The target is a MoaB/Mog domain-containing protein from Bacillota, and the sequence shown may be just one domain of it. Its binding site combines the edge of a strand, the face of a helix and a loop with exposed backbone groups.

Target sequence: MINKVVIIPTGDEILNGTVADTNSPAIMSIILEKFPACEVKRVRPVIDDEENIIESIEIALEKNPELIILIGGTGGGHRYIATLAKDYTHCALIKILPEIVFKELYGSNGHLWSKLVCGRKNQTLVVNVPGPYAEATEAVRVLIKCIFDGIMDINYIINEIAAAVKKQYGV

Starting design, a minibinder of 84 residues: GKKIVNLNAMLPSGLLKKLLRIMEKVAEKLGMTYEEFVKEVDKQDKETGVWAKPDDGEPDISEDDDEDDYVDDMLERFNRHRRR

Modelled complex:
């Protein structure tokens, strides 16, 4: 059962308005389909910076939601990066979540495509999803089904999300 | 007056729900699925920036405003930037 969800859009493009967040209303729709009484809030978009992402998550945690969804910050999709230094969401989540797992998704050429994180602090589940619409909505659909089915194991959840995201890549 | 919707504004739950209803009504009036509508919105925004603006910390929609005014604004904006 979830009663309160916080959506945190991440990305300089979202904050400065060059990219429109069409994902948050779709994510709300997916949540309300299984949890029609759920309160779903979208907060101010956060720049791709570790300290600002930490601050936004900590503020959201003060509301004691059952779920926090970060949109974006998984590595930029098609941008190939040999290191994890540009994945500020992963770095932020490692510092604040006592329970955390992650899954790296690579393209056929061996480049890092996405880094997915699933963690928990107290009773709050924290998940990031990719920015592209199909990846984000399918990730959330799988996440919400897991929660609806009473699954709380973060290892199980992240593997299901990773499968859903990987399927959108066509692999 | 017309109301300008910024898709990126911070929104508490009630206003995010209102935005979802507005966007669903617009898609319906255009004869599109929600997914088709947002795909075109993304295209228009990449070309012109008409759907999103810098966050100023204030919601761009209000519970007190008539939902149909926002629908009319979004329809007009969408059609103005379609078929470029």
């Amino acid at each position: 059962m979830i009663n309160k969800v916080v959506i945190i859009p991440t990305g300089d493009e979202i904050l400065n308005g060059t990219v429109a967040d069409t994902n948050s209303p779709a994510i709300m729709s997916i949540i309300l389909e299984k949890f029609p009484a759920c309160e779903v809030k979208r907060v101010r978009p956060v720049i791709d910076d570790e300290e600002n992402i930490i601050e936004s998550i900590e503020i959201a945690l003060e509301k004691n939601p059952e779920l926090i969804i970060l949109i974006g910050g998984t590595g930029g999709g098609h941008r190939y990066i040999a290191t994890l230094a540009k994945d500020y969401t992963h770095c932020a989540l490692i510092k604040i979540l006592p329970e955390i797992v992650f899954k790296e998704l690579y393209g056929s050429n061996g480049h890092l495509w996405s880094k997915l994180v699933c963690g928990r602090k107290n009773q709050t589940l924290v998940v990031n999803v990719p920015g592209p619409y199909a990846e984000a909505t399918e990730a959330v659909r799988v996440l919400i089904k897991c929660i609806f089915d009473g699954i709380m194991d973060i290892n199980y959840i992240i593997n299901e999300i990773a499968a859903a995201v990987k399927k959108q890549y066509g692999v | 007056g017309k109301k300008i919707v910024n898709l990126n504004a911070m929104l508490p739950s009630g206003l995010l729900k209102k935005l979802l209803r507005i966007m669903e009504k617009v898609a319906e009036k255009l004869g599109m699925t929600y997914e088709e509508f947002v795909k075109e919105v993304d295209k228009q925004d990449k070309e012109t920036g008409v759907w999103a603006k810098p966050d100023d910390g204030e919601p761009d929609i209000s519970e007190d405003d008539d939902e149909d005014d926002y629908v009319d604004d979004m329809l007009e904006r969408f059609n103005r930037h379609r078929r470029r």

All structures and binding outcomes described here are computed, not measured.

At the start, the binder loop from Leu7 to Leu11 hydrogen-bonds through its backbone to target Arg42. The binder's first helix lays Leu16, Leu19, Leu20 and Met23 around target Pro25, while its second helix reaches target Ala20, Thr22 and Tyr133. A later binder loop, carrying Ala52, Pro54 and Asp55, meets target Leu15 to Gly17. Each step makes its substitutions in the binder, starting from the best design so far, and is judged against that design.

With p.Pro54Tyr, the first step, the predicted association with the target seems to deteriorate. In its binder loop, Pro54 rests against target Asn16, but the tyrosine variant cannot be placed reliably on the target. Proline restricts the backbone, so a larger, more flexible residue may unsettle the loop. The starting design stays.

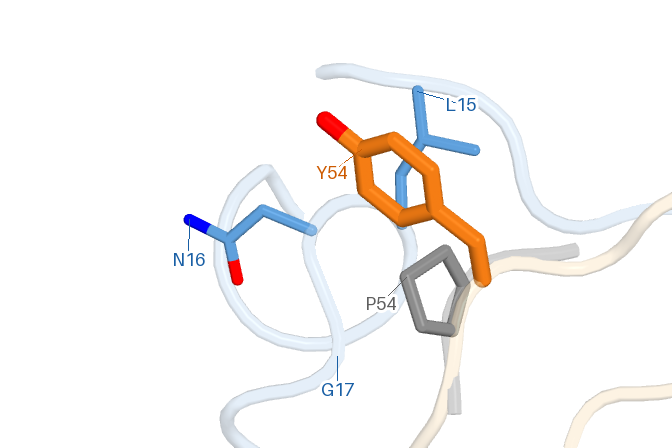
Binder substitution p.Pro54Tyr near target Leu15, Asn16 and Gly17, with the old side chain gray, the new one orange and target residues blue. The close-ups each come from a single predicted structure, whose polar contacts are dashed; the description keeps to bonds found in a majority of the models.

If p.Leu20Tyr is introduced, the computed verdict for binding is improvement. Leu20, in the binder's first helix, touches target Pro25 and Ser29. Tyrosine keeps both and also reaches target Met28, so its broad ring plausibly covers more of this partly hydrophobic helix face. This becomes the best design so far.

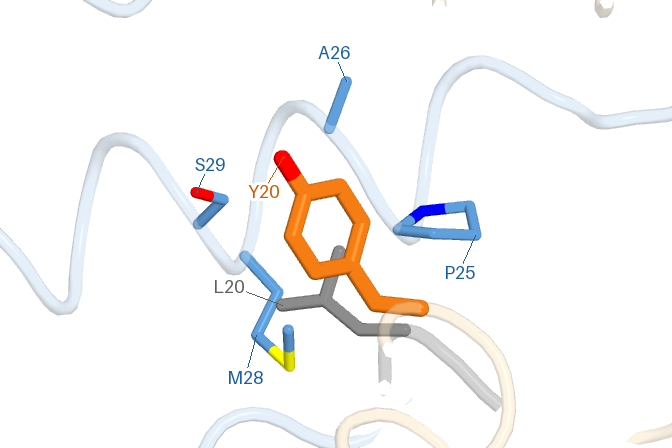
Binder substitution p.Leu20Tyr beside target Pro25, Ala26, Met28 and Ser29.

Together, p.Ser13Ile and p.Lys46Glu make predicted binding much weaker. Binder Ser13, in the first helix, sits against target Glu39 and Val40 and hydrogen-bonds to the Val40 backbone, whereas Lys46, in the second, only grazes target Thr18. No dependable complex emerges for the variant. Replacing a small hydroxyl-bearing side chain with a branched hydrocarbon could spoil the fit against the strand, but the charge reversal may also matter. Neither is kept.

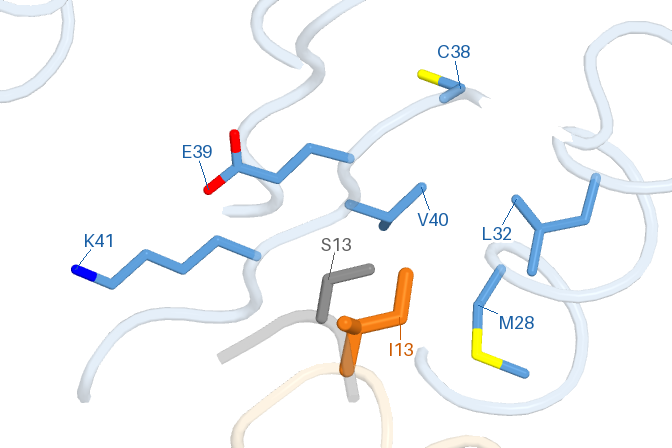
Binder substitution p.Ser13Ile among target Met28, Leu32 and Cys38 to Lys41.

With p.Met10Glu and p.Ala52Met, both in binder loops, the modelled association seems to improve. Met10 lies against target Val43 and Arg44, while glutamate turns to target Lys41 and forms a salt bridge, a pairing of opposite charges. Ala52 touches target Gly17, while methionine extends over target Thr18, Val19 and Ala20. Other contacts shift too: binder Asn8 gains target Pro45 but loses its hydrogen bonds to target Ile14 and Val19. Both substitutions are carried forward, though this step cannot divide the credit.

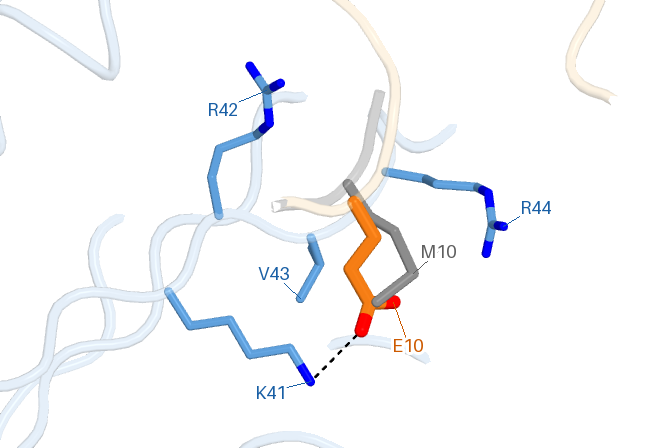
Binder substitution p.Met10Glu alongside target Lys41, Arg42, Val43 and Arg44.

If p.Lys17Tyr and p.Tyr34Ser are introduced, the predicted verdict is severe impairment. Lys17, in the binder's first helix, lies across target Met28 and Leu32, and Tyr34, in the second, meets target Tyr133. The variant has no trustworthy bound arrangement. A stiff ring may fit poorly where lysine's flexible chain lies, and serine may be too short to replace an aromatic contact. Both are discarded.

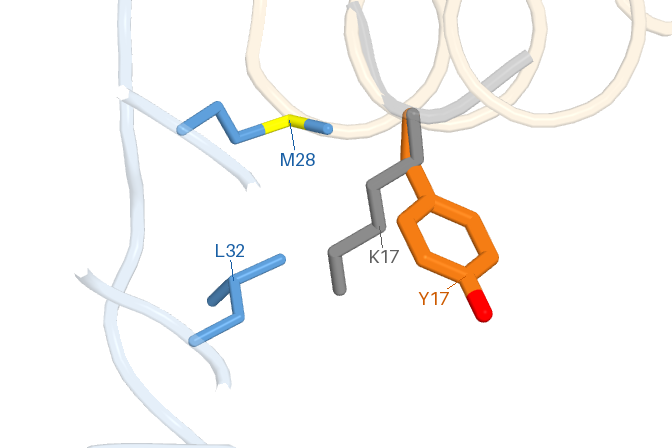
Binder substitution p.Lys17Tyr near target Met28 and Leu32.

The substitution p.Lys17Arg makes predicted binding essentially no different. Arginine preserves the contacts with target Met28 and Leu32, as suits another long chain with a charged tip, and adds hydrogen bonds to the backbone of target Pro36 and Cys38. Meanwhile binder Leu16 loses target Arg42 and binder Tyr20 loses target Ala26, which may offset the gain. Extra hydrogen bonds need not improve a design, and Lys17 stays.

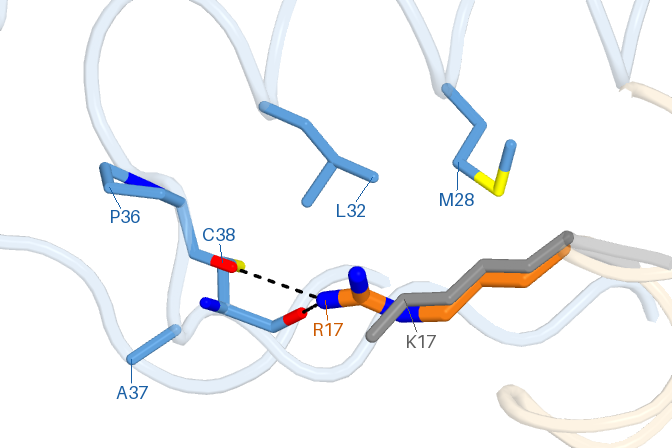
Binder substitution p.Lys17Arg with target Met28, Leu32, Pro36, Ala37 and Cys38.

With p.Tyr20Leu and p.Asp45Asn, the computed association seems to improve. The restored binder Leu20 keeps target Pro25 and Ser29 but gives up Ala26 and Met28. In the binder's second helix, Asp45 hydrogen-bonds to the backbone of target Ala20, whereas asparagine bonds to that of Gly17 and Thr18. Binder Asn8 also recovers its lost hydrogen bonds. Unlike a carboxylate, an amide can donate hydrogen bonds to backbone carbonyls. Since tyrosine earlier outperformed leucine, Asn45 is the likelier source of the gain, though it is not tested alone. Both substitutions enter the best design so far.

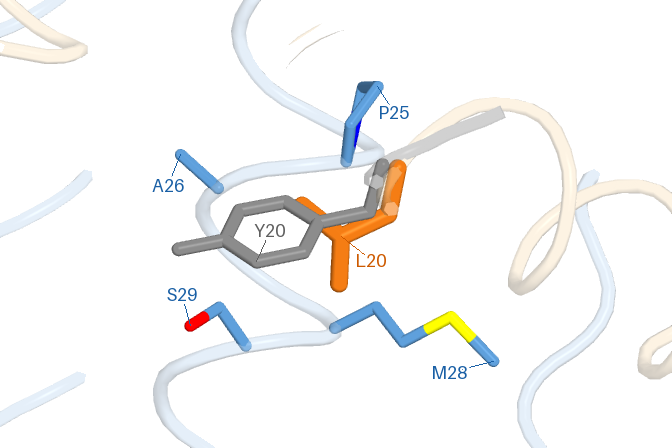
Binder substitution p.Tyr20Leu beside target Pro25, Ala26, Met28 and Ser29.

If p.Glu10Met and p.Glu63Asp are introduced, the expected result for binding is a large impairment. Binder Glu10 pairs with target Lys41 and touches Val43 and Arg44, while Glu63, in another binder loop, has no lasting contact with the target. The variant's placement is too uncertain to read. Losing the acid beside a basic stretch of the target is a plausible cause, but an indirect effect of Asp63 cannot be excluded. The pair is dropped.

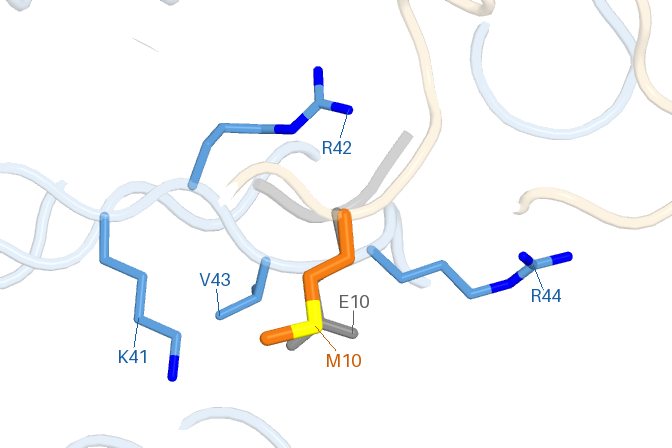
Binder substitution p.Glu10Met alongside target Lys41 to Arg44.

On its own, p.Val38Met makes predicted binding weaker. In the binder's second helix, valine and methionine both touch target Thr22 and Tyr133, so the contacts do not explain the difference. Compact valine may simply fit with less loss of flexibility. Val38 is retained.

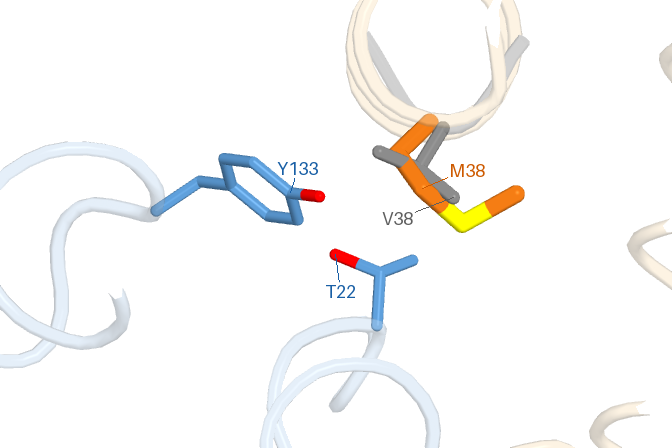
Binder substitution p.Val38Met near target Thr22 and Tyr133.

With p.Leu16Ala and p.Met52Ala, the modelled association seems to deteriorate sharply. Leu16, in the binder's first helix, bridges the target's helix and strand, touching Ser24, Pro25, Met28 and Val40. Alanine reaches only Met28, and binder Ser13 loses its hydrogen bond to target Val40. At binder position 52, either residue touches target Gly17 and Ala20. The contacts therefore point to a gap left at position 16, although this step alone cannot establish that. Neither change is kept.

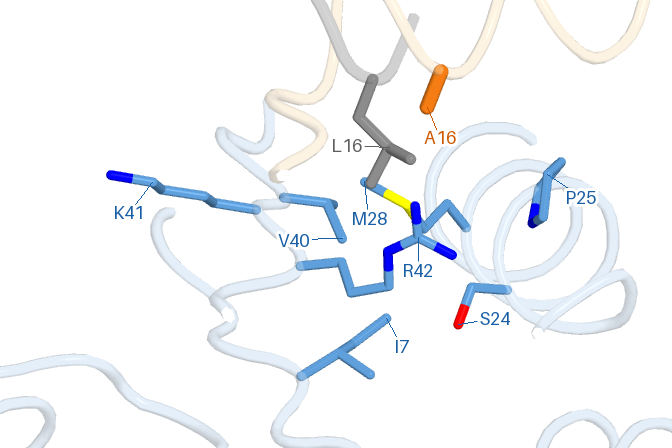
Binder substitution p.Leu16Ala among target Ser24, Pro25, Met28, Val40 and Arg42.

If p.Leu16Met is introduced, the computed verdict is again severe impairment. Methionine retains target Ser24, Pro25 and Met28 but exchanges Val40 for Arg42. Hydrophobic character alone appears insufficient here, and leucine's branched shape probably fills the space better than an unbranched chain. Binder Leu16 stays.

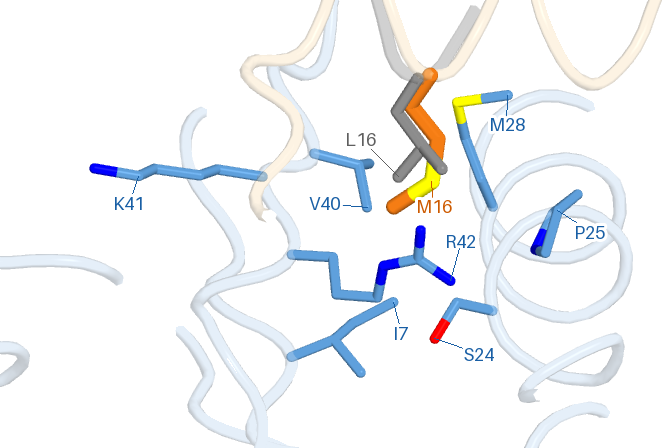
Binder substitution p.Leu16Met among target Ser24, Pro25, Met28, Val40 and Arg42.

The substitution p.Leu20Glu makes expected binding far weaker. Binder Leu20 covers target Pro25 and Ser29, and with glutamate there is no convincing bound structure. This surface accommodates leucine or tyrosine, so the likely difficulty is burying a charge without a partner. The substitution is rejected.

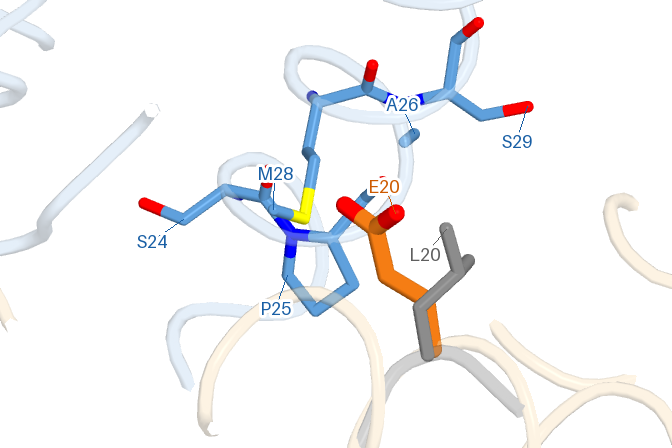
Binder substitution p.Leu20Glu, with the variant overlaid on the earlier design's pose, near target Ser24, Pro25, Ala26, Met28 and Ser29.

With p.Met52Ala alone, the predicted association seems to improve. Alanine touches target Gly17 and Ala20 just as methionine does, but its neighbours gain contacts. Binder Asn45 now meets target Ala20, and binder Asp55 touches target Arg44 and makes a backbone-to-backbone hydrogen bond with target Leu15. The smaller residue may let the loop settle closer, outweighing the loss of the salt bridge between binder Glu10 and target Lys41. This becomes the best design so far. It also identifies p.Leu16Ala as the damaging member of the earlier pair.

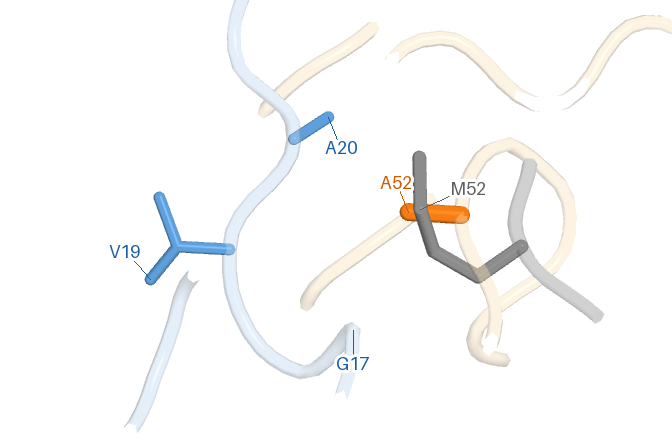
Binder substitution p.Met52Ala beside target Gly17, Val19 and Ala20.

If p.Leu11Trp is introduced, the modelled verdict is a large impairment. Binder Leu11 pairs its backbone with that of target Arg42. Tryptophan keeps this bond and adds contact with the arginine, and binder Glu10 regains its salt bridge. However, a backbone hydrogen bond to target Arg42 shifts from binder Leu7 to Asn8. The bulky ring may distort the loop, though the contacts hardly account for so large a loss. Leu11 remains.

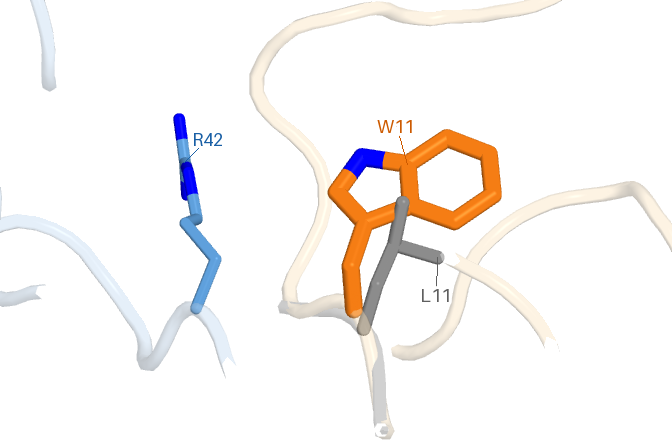
Binder substitution p.Leu11Trp next to target Arg42.

Together, p.Val38Tyr and p.Ala52Ser make computed binding much weaker. Binder Tyr38 touches target Thr22 and Tyr133, as valine does. Binder Ser52 replaces alanine's packing against target Gly17 and Ala20 with a hydrogen bond to the Gly17 backbone. Elsewhere, binder Asn45 loses its bonds to target Gly17 and Thr18, and binder Lys17 loses target Leu32. Tyrosine might displace the second helix, or serine might compete with Asn45. Neither is carried forward.

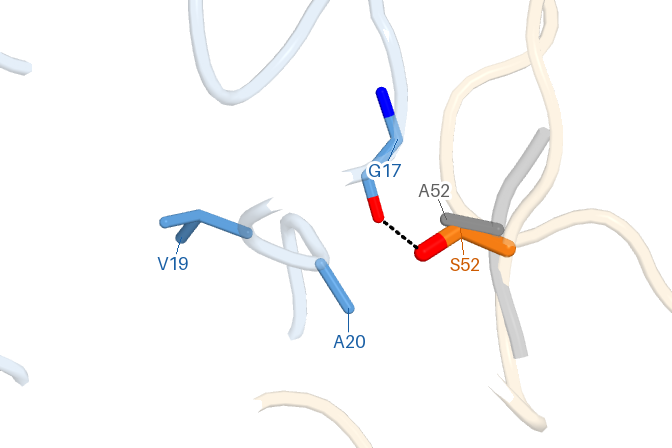
Binder substitution p.Ala52Ser beside target Gly17, Val19 and Ala20.

With p.Asn45Glu, the predicted association seems to deteriorate. Glutamate rests against target Val19 and Ala20 but lacks asparagine's hydrogen bonds to Gly17 and Thr18, and binder Asp55 loses its backbone bond to target Leu15. As with aspartate earlier, this fits the idea that the target loop prefers a hydrogen-bond donor to an acid. Asn45 stays.

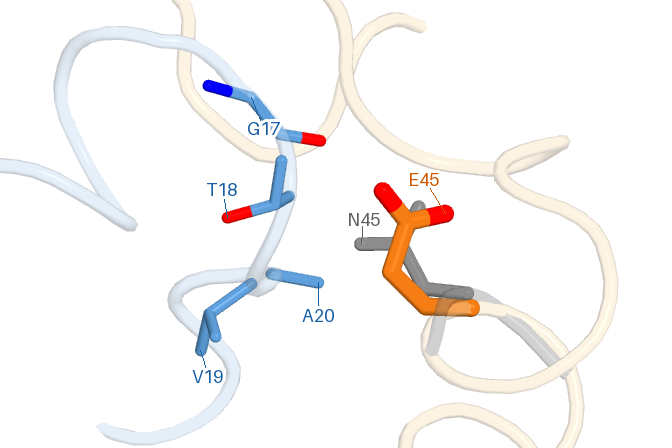
Binder substitution p.Asn45Glu near target Gly17, Thr18, Val19 and Ala20.

If p.Leu7Ala and p.Asp42Met are introduced, the computed verdict is severe impairment. Binder Leu7 bonds through its loop backbone to target Arg42, and Asp42, in the binder's second helix, hydrogen-bonds to target Thr22. The variant finds no reliable position on the target. Alanine retains the backbone groups but may support the loop less well, while methionine lacks aspartate's polar end. These effects cannot be separated, and both substitutions are dropped.

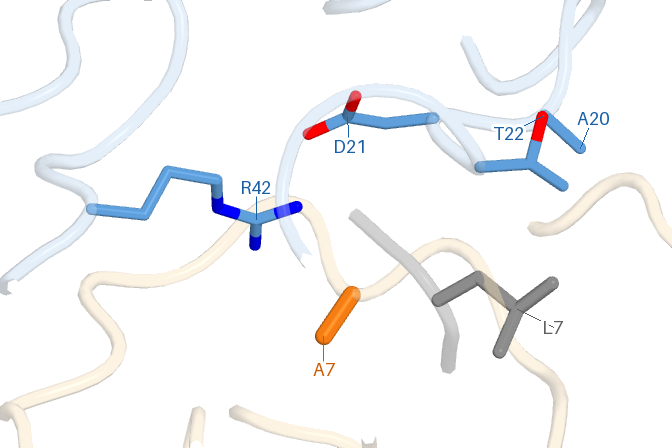
Binder substitution p.Leu7Ala with target Ala20, Asp21, Thr22 and Arg42.

The best design overall is the one produced by p.Met52Ala alone. Because positions 20 and 52 return to their original residues, it differs from the start only by p.Met10Glu and p.Asp45Asn. It is predicted to bind far better than the starting design, with a confidently modelled interface.

Final sequence: GKKIVNLNAELPSGLLKKLLRIMEKVAEKLGMTYEEFVKEVDKQNKETGVWAKPDDGEPDISEDDDEDDYVDDMLERFNRHRRR

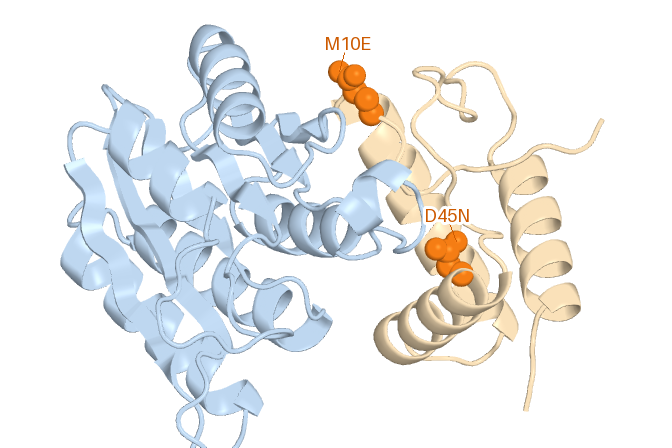
The whole final complex, with the target pale blue, the binder pale orange and the side chains changed by p.Met10Glu and p.Asp45Asn as orange spheres.

Along the target's strand, the predictions favor a binder loop whose backbone at positions 7, 9 and 11 engages target Arg42, with binder Asn8 bonding to the nearby target backbone. Glutamate appears preferable to methionine at binder position 10, although its salt bridge is absent from the final model. Against the target's helix, they favor leucine specifically at binder position 16, leucine or tyrosine at 20, and lysine or arginine at 17. Around the target loop from Gly17 to Thr22, they favor compact valine at binder position 38, asparagine's amide at 45 and small alanine at 52.

The predictions argue against shortening or unbranching binder Leu16, placing an acid at 20 or 45, and adding bulk at 11, 38 or 54. They also favor leaving binder Leu7, Ser13, Tyr34 and Asp42 alone, though that evidence comes only from paired substitutions. Overall, they favor close-fitting nonpolar side chains around target Pro25 and Met28, and well-placed hydrogen-bond partners for the target's exposed backbone.